# Tuning a nanobody against a bacterial DUF5655 protein

The surface this nanobody covers on its target, a bacterial DUF5655 domain-containing protein, spans one face of a helix, neighbouring strands and their loops. Aromatic and aliphatic side chains lie among charged ones.

Target sequence: MNNPNVDEFLSSLKTFLKNYLTQYKIDFLIKTPKSLKANIHLNEKFFIAVRYNARNGRMDFSLIQDNKRIFGYDNLKEWHYHPYKNPSEHISCDKPSTDKILYEIKKVFEAAK

Starting nanobody: EVQLVESGGGLVQAGGSLRLSCAASGFTVSDYFMYWYRQAPGKQRVVVASISIAGNKGYSNSVKGRFTISRDNAKNTVYLQMNSLKPEDTAVYYCARESLRPPGTIDHWGQGTQVTVSS

Backbone model:
């Protein structure tokens, strides 16, 4: 019951996108009061895939380069970020704010582009 | 030239504490994802702690609650505070920097520092 609806989530997301990115285009694949799937295109090779489910609070922010996820955060099981992997041990982190997630995505995008 | 130099390892009794340091040069530690890995004899190198560009900290389940990663940007140094040490923490500990081109791999390792925990 503490999860924002999609409109509230999207309003916050757009505020942070404007803080960190000068050019982007949002492509909405699914947008209902409780479910969001959007691709935020940064250029022809990069986009941010955003998934949000207001019913259960699931979130995924993925930076995609040429159809390959190169960085992101999600809370599928618990909060963690990509890109690191540890097949014998799981690394989890504290819940990040959307502001911090987008800041880190910007830093990775600027290094990779 | 990128360098990572670990220090602070040693022999310690179970239940004791150690603080590892990773002095970095040739880059700014807060521009990268930084990690501590460890490697026990005959085992593969595994991650135990991470600190993100924005300072978000992560831990493996085996060390969560006992180890704390931190950094001092003025000294360009990453730390691992290890408390309540157990014999199974015995390993060579490595500082590591993750590449940004592309993310997902370690592009620089330190030489490692030995930690030995006796029962």
């Amino acid at each position: 019951m503490n999860n924002p609806n999609v409109d509230e989530f999207l309003s916050s997301l757009k505020t942070f996108l404007k803080n960190y990115l000068t050019q982007y285009k949002i492509d909405f694949l699914i947008k209902t009061p409780k479910s969001l799937k959007a691709n935020i295109h940064l250029n022809e090779k990069f986009f941010i895939a955003v998934r949000y489910n207001a019913r259960n609070g699931r979130m995924d922010f993925s930076l995609i380069q040429d159809n390959k996820r190169i960085f992101g955060y999600d809370n599928l099981k618990e909060w963690h970020y990509h890109p690191y992997k540890n097949p014998s041990e799981h690394i989890s982190c504290d819940k990040p704010s959307t502001d911090k997630i987008l800041y880190e995505i910007k830093k990775v995008f600027e290094a990779a582009k | 030239e990128v360098q990572l130099v670990e220090s602070g390892g040693g022999l310690v009794q179970a239940g004791g504490s150690l603080r590892l340091s990773c002095a970095a040069s040739g880059f700014t530690v807060s521009d990268y994802f930084m990690y501590w890995y460890r490697q026990a004899p005959g085992k593969q190198r595994v991650v135990v702690a991470s600190i993100s560009i924005a300072g978000n900290k992560g831990y493996s389940n085996s060390v969560k609650g006992r180890f704390t990663i931190s950094r001092d940007n003025a000294k360009n140094t990453v730390y691992l505070q290890m408390n309540s040490l157990k014999p199974e923490d015995t390993a060579v500990y490595y500082c590591a920097r993750e590449s940004l081109r592309p993310p997902g791999t370690i592009d620089h390792w330190g030489q490692g520092t030995q930690v030995t925990v006796s029962s």

Numbering runs sequentially along each chain and follows no antibody scheme. All structures and outcomes here are computed, and none has been tested by experiment.

At the start, the binder's CDR2 loop reaches from target Tyr81 and Ser92 to the helix around target Glu104. CDR1 touches target Phe71, Tyr81 and Lys107, while CDR3 meets target Ile70, Pro83 and Ala111. Each round makes its swaps in the running best, beginning with this design.

Round 1. Could changing alanine 54 to histidine in CDR2 cost the binder some grip? Prediction: Yes, the grip loosens sharply. Binder Ala54 rests against Lys100, Tyr103 and Glu104 of the target helix, with its backbone hydrogen-bonded to Glu104. The histidine variant cannot be placed reliably, perhaps because a ring is too large for this close approach. Alanine stays.

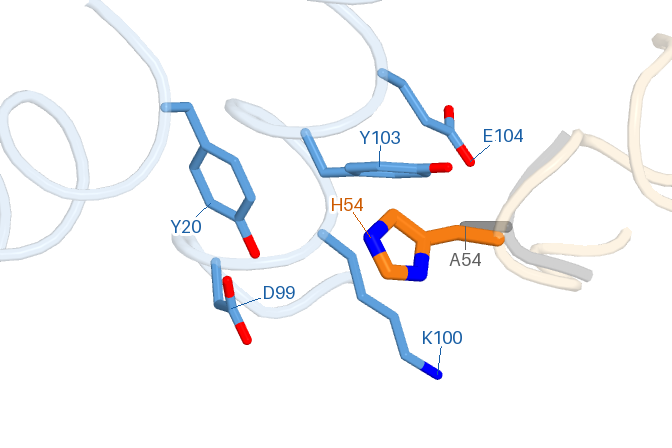
Alanine 54 to histidine, with the old side chain gray, the new one orange, and target residues including Lys100, Tyr103 and Glu104 blue. Throughout, dashed lines are the polar contacts of just the one model drawn; some don't hold up in repeat predictions, and the text doesn't count them.

Round 2. Compare asparagine 56 to threonine, in CDR2, with the running best: which binds more tightly? Prediction: The running best, by far. Binder Asn56 touches target Cys93 and hydrogen-bonds to the backbone of target Asp94. Threonine is also polar but branches closer to the main chain. Its variant has no dependable modelled position, so the cause is unclear, and the swap is dropped.

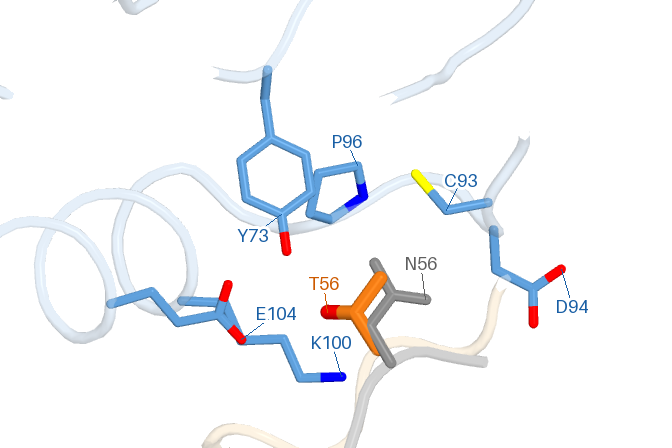
Asparagine 56 to threonine, beside target Cys93, Asp94 and Pro96.

Round 3. Evaluate glycine 104 to asparagine in CDR3: better binder, worse binder, or equivalent? Prediction: A much worse binder. Binder Gly104 only grazes target Pro83, yet the variant's placement becomes uncertain. Glycine allows backbone angles that most residues resist, so it may matter for the loop's shape. It is kept.

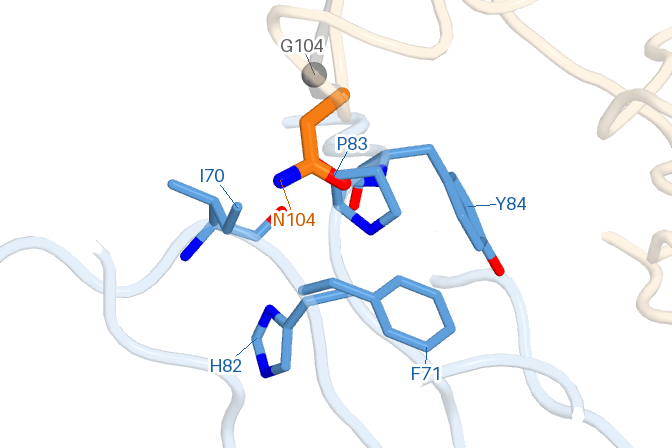
Glycine 104 to asparagine, overlaid on the earlier pose near target Ile70, Phe71 and Pro83.

Round 4. Does pairing proline 103 to leucine with glycine 104 to glutamate leave binding unchanged? Prediction: No, binding falls steeply. In CDR3, binder Pro103 lies against target Ile70 and Pro83, and its neighbour Gly104 brushes the latter. The variant yields no trustworthy complex. Replacing a rigid proline and a flexible glycine could distort the loop, though neither swap can be blamed alone. Both are discarded.

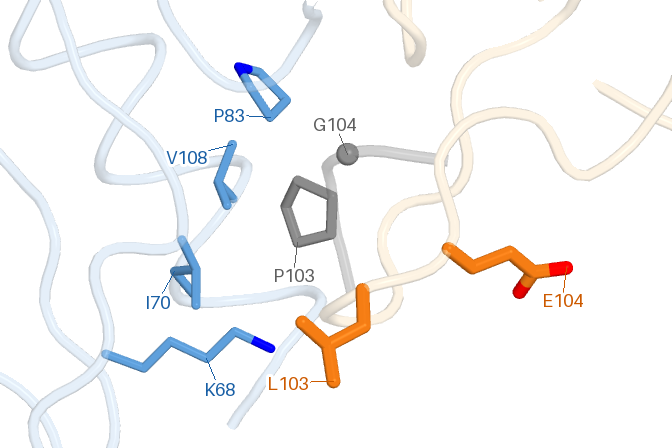
Proline 103 to leucine and glycine 104 to glutamate, overlaid on the earlier pose near target Ile70, Pro83 and Val108.

Round 5. Could changing tyrosine 59 to arginine in CDR2 weaken the binder's grip? Prediction: No, the grip tightens. Arginine keeps tyrosine's backbone-to-backbone hydrogen bond with target Ser92 and adds a salt bridge to target Asp94. That aspartate also gains packing from binder Asn56 and a backbone bond with binder Lys57, while binder Lys64 loses its bond to target Ser92. The charge pairing plausibly draws the two backbones together. Arg59 is carried forward.

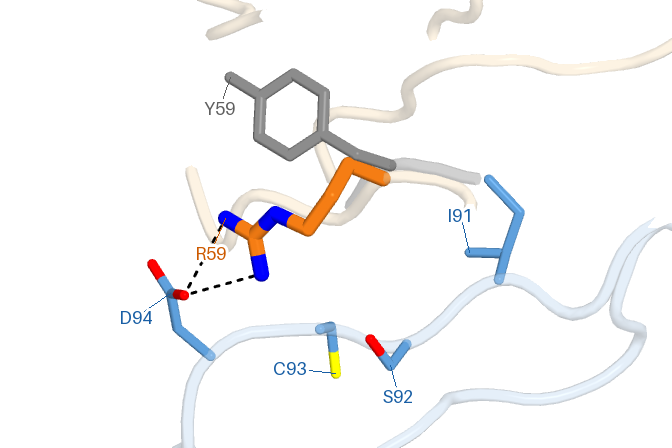
Tyrosine 59 to arginine, beside target Ile91, Ser92, Cys93 and Asp94.

Round 6. Which binds more tightly, the running best or a variant changing tyrosine 35 to aspartate in CDR1? Prediction: The running best, by a wide margin. Binder Tyr35 leans on target Lys85. Although aspartate complements lysine's charge, the variant finds no convincing position. The short acid may be unable to replace the ring's reach and packing surface. Tyrosine stays.

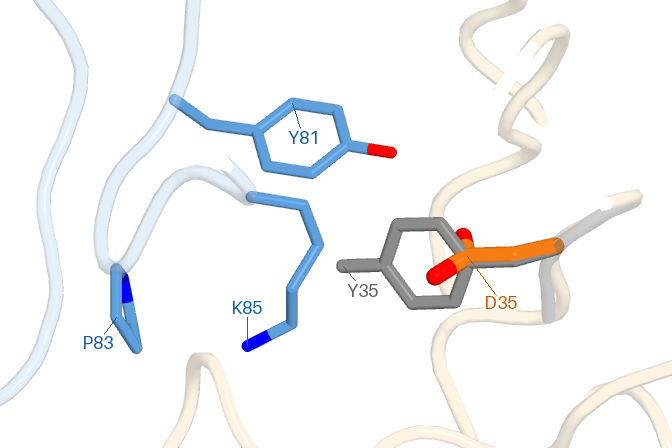
Tyrosine 35 to aspartate, overlaid on the earlier pose near target Tyr81, Pro83 and Lys85.

Round 7. Evaluate arginine 101 to tryptophan in CDR3: better, worse, or equivalent? Prediction: A worse binder. Binder Arg101 hydrogen-bonds to the backbone of target Ala111. Tryptophan instead lies against target Gln65, Ile70 and Ala112, and binder Ser52 loses contact with target Tyr81. The new packing apparently fails to make up for the polar bond, so arginine remains.

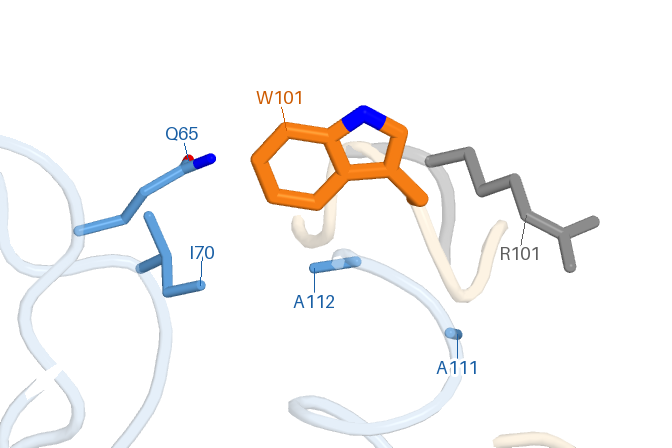
Arginine 101 to tryptophan, with target Gln65, Ile70, Ala111 and Ala112.

Round 8. Does swapping asparagine 56 to methionine leave binding unchanged? Prediction: Yes, about unchanged. Binder Asn56 now touches target Cys93, Asp94 and Lys100 and bonds to the Asp94 backbone. Methionine gives up that bond and meets target Tyr73, Pro96 and Lys100. Elsewhere, target Tyr81 gains contact with binder Tyr35 but loses it with binder Ser52. Gains and losses seem to cancel, suggesting that asparagine's bond is replaceable. The swap is not kept.

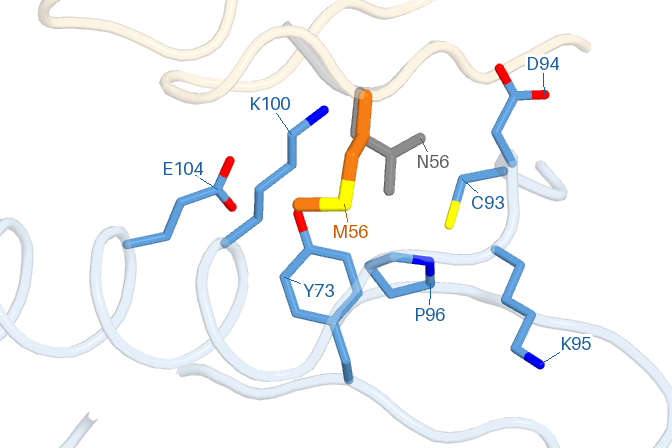
Asparagine 56 to methionine, among target Tyr73, Cys93, Asp94, Pro96 and Lys100.

Round 9. Could changing threonine 105 to glutamine in CDR3 cost the binder some grip? Prediction: No, the grip stays much as before. Either side chain merely skims target Lys85, so there is probably little to gain or lose in this exchange of neutral polar groups. Threonine stays.

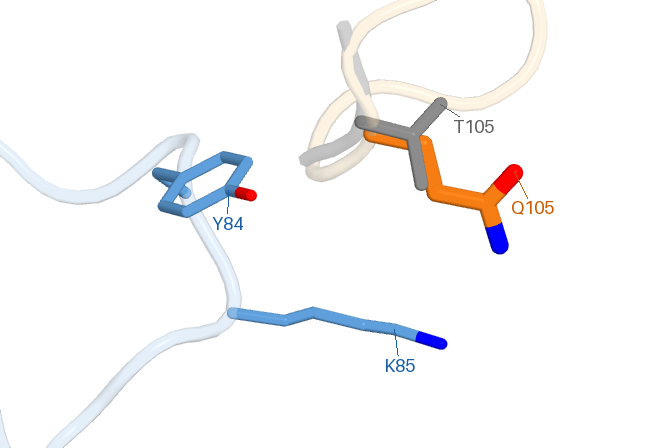
Threonine 105 to glutamine, near target Tyr84 and Lys85.

Round 10. Compare glutamate 98 to glutamine, in CDR3, with the running best: which binds more tightly? Prediction: Neither; they look equivalent. Binder Glu98 forms a salt bridge with target Lys85, whereas neutral glutamine rests on target Pro83. Charges must shed water to pair, which may explain why this bridge seems worth little overall. Glutamate is retained.

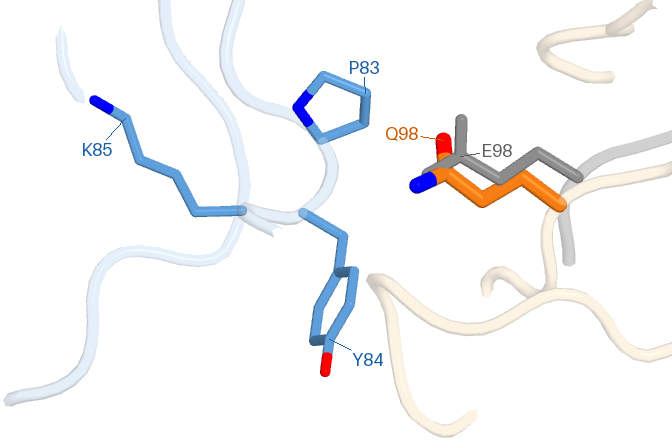
Glutamate 98 to glutamine, near target Pro83, Tyr84 and Lys85.

Round 11. Evaluate serine 50 to methionine in CDR2: better binder, worse binder, or equivalent? Prediction: Roughly equivalent. Serine's hydrogen bond to target Tyr81 gives way to methionine packing against the same residue, and binder Glu98 picks up a hydrogen bond to it. With both a ring and a hydroxyl, tyrosine can plausibly suit either partner. Serine stays.

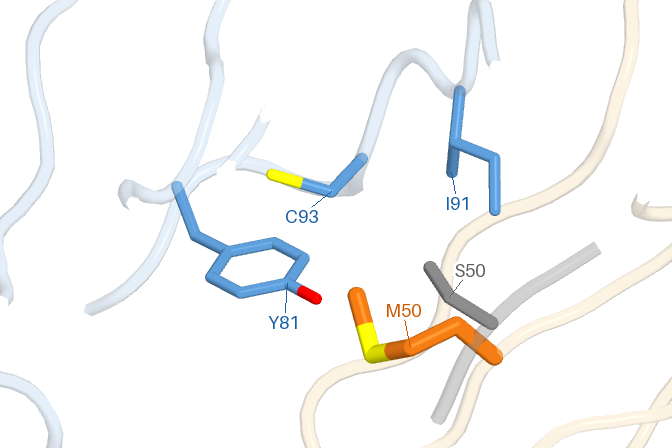
Serine 50 to methionine, beside target Tyr81, Ile91 and Cys93.

Round 12. Does combining asparagine 56 to glutamine with glycine 58 to phenylalanine leave binding unchanged? Prediction: No, binding drops greatly. In CDR2, binder Asn56 bonds to the target Asp94 backbone, while binder Gly58 lightly touches target Ile91, Ser92 and Cys93. The variant has no reliable bound arrangement. A phenyl ring might wedge the neighbouring backbones apart, but its effect cannot be separated from glutamine's. Both swaps are dropped.

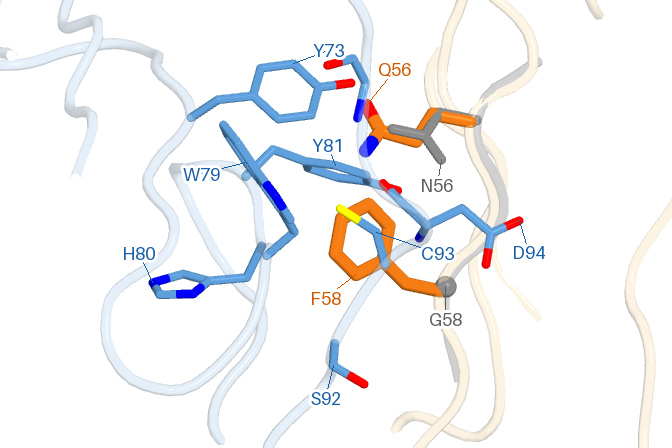
Asparagine 56 to glutamine and glycine 58 to phenylalanine, overlaid on the earlier pose near target Tyr81, Ser92, Cys93 and Asp94.

Round 13. Could changing asparagine 56 to valine loosen the binder's grip? Prediction: No, the grip tightens. Valine keeps contact with target Cys93 and gains Pro96, giving up asparagine's contacts with target Asp94 and Lys100. A compact nonpolar group seems to suit this spot, where the longer methionine only breaks even. Similarly shaped threonine may suffer for its hydroxyl, although that swap is tested without binder Arg59, which clouds the comparison. Val56 joins the running best.

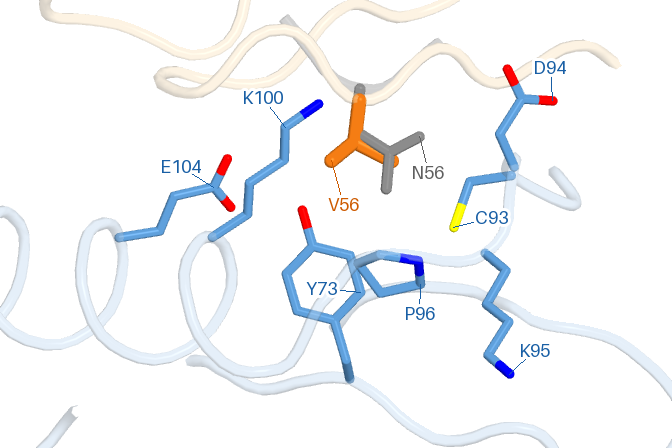
Asparagine 56 to valine, among target Cys93, Asp94, Pro96 and Lys100.

Round 14. Compare arginine 59 to tyrosine with the running best: which binds more tightly? Prediction: The running best, by a long way. Tyrosine preserves the backbone bond with target Ser92 but loses the salt bridge to target Asp94. Binder Val56 also leaves target Pro96, and binder Lys64 trades a salt bridge with target Glu78 for a bond to target Ser92. Together with round 5, this points to the value of arginine's charge. Arg59 stays.

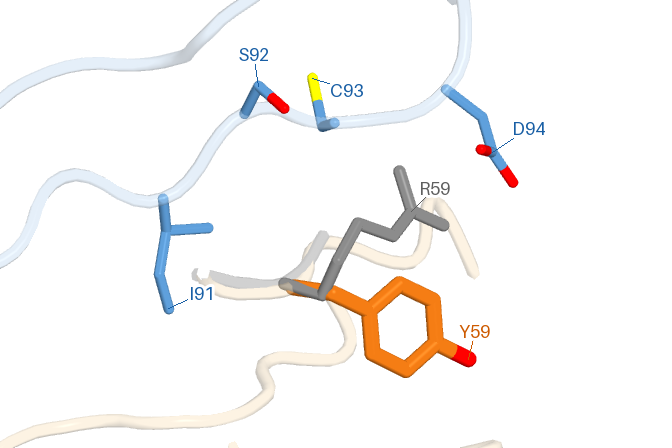
Arginine 59 to tyrosine, beside target Ser92, Cys93 and Asp94.

Round 15. Evaluate serine 52 to glutamine together with alanine 54 to serine, both in CDR2: better, worse, or equivalent? Prediction: A better binder. Binder Ser52 hydrogen-bonds to target Glu104; the longer glutamine instead bonds to target Tyr73 and lies against Tyr81. Binder Ser54 keeps alanine's contacts with target Lys100 and Glu104 and adds a hydroxyl bond to that glutamate. One position appears to take over the other's job, so neither swap earns sole credit. Both are carried forward.

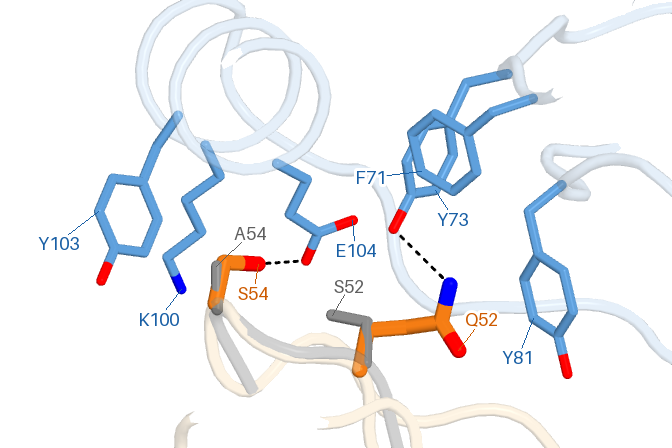
Serine 52 to glutamine and alanine 54 to serine, with target Tyr73, Tyr81, Lys100 and Glu104.

Round 16. Does swapping isoleucine 53 to phenylalanine in CDR2 leave binding unchanged? Prediction: No, binding goes far down. Binder Ile53 fits against Tyr103, Glu104 and Lys107 on the target helix, and phenylalanine loses the first of these. Farther away, binder Tyr35 and Glu98 let go of target Lys85, and binder Pro103 leaves target Val108. The bulky ring may shift the whole nanobody. Isoleucine stays.

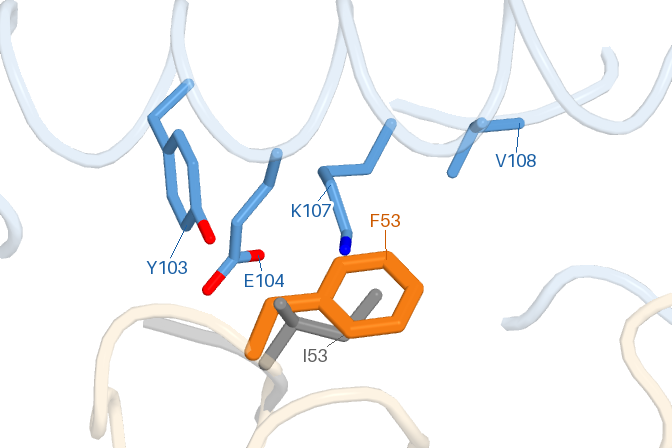
Isoleucine 53 to phenylalanine, beside target Tyr103, Glu104, Lys107 and Val108.

Round 17. Could changing glutamine 52 to valine cost the binder some grip? Prediction: Yes, the grip loosens greatly. Valine touches target Tyr81 and Glu104 but cannot make glutamine's hydrogen bond to target Tyr73. The salt bridge from binder Asp31 to target Lys107 also disappears. Since serine and glutamine each find a hydrogen-bond partner from here, the position seems to call for a polar group. Glutamine is kept.

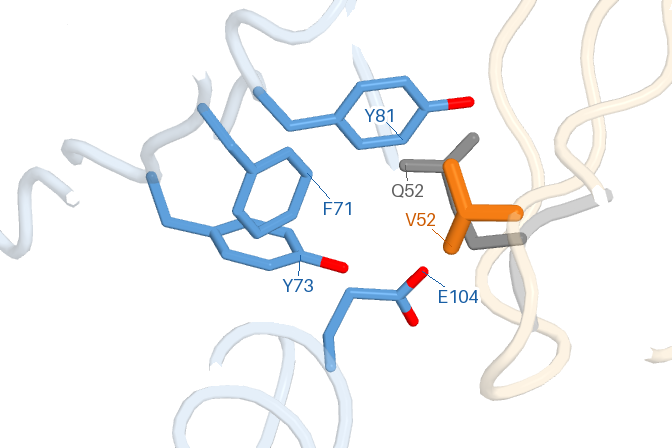
Glutamine 52 to valine, among target Phe71, Tyr73, Tyr81 and Glu104.

The overall best is the design from round 15, predicted to bind far better than the start and modelled with a confident interface. It carries serine 52 to glutamine, alanine 54 to serine, asparagine 56 to valine and tyrosine 59 to arginine, all in CDR2.

Final nanobody: EVQLVESGGGLVQAGGSLRLSCAASGFTVSDYFMYWYRQAPGKQRVVVASIQISGVKGRSNSVKGRFTISRDNAKNTVYLQMNSLKPEDTAVYYCARESLRPPGTIDHWGQGTQVTVSS

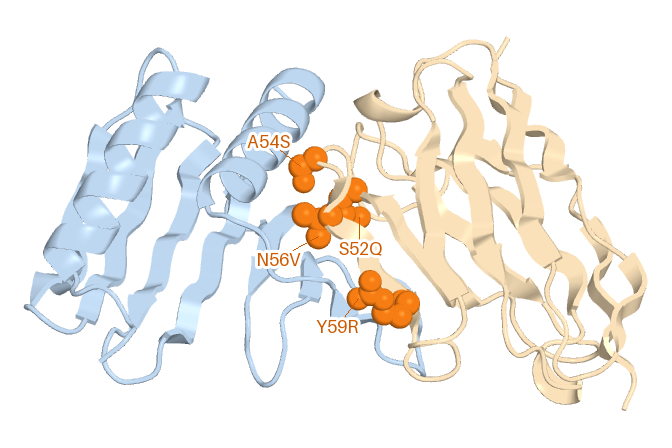
The final complex, with the target pale blue, the binder pale orange and the side chains that differ from the start as orange spheres.

For this target, the predictions favor a CDR2 that pairs its backbone with target Ser92 and Asp94, backed by a positive arginine at binder position 59. They favor compact nonpolar side chains at binder 56, against target Cys93 and Pro96, and at binder 53, against the helix. They also favor a polar pair: glutamine at binder 52 to reach target Tyr73, and a small serine at binder 54 to bond with target Glu104.

Around that core, the predictions support keeping binder Tyr35 against target Lys85, binder Arg101 bonded to the target Ala111 backbone, and the proline and glycine at binder 103 and 104. Binder positions 50, 98 and 105 tolerate the swaps tried, without predicted gain. The binder changes to avoid are rings at 53, 54 and possibly 58, valine at 52, threonine at 56, aspartate at 35, and aromatic replacements for the arginines at 59 and 101.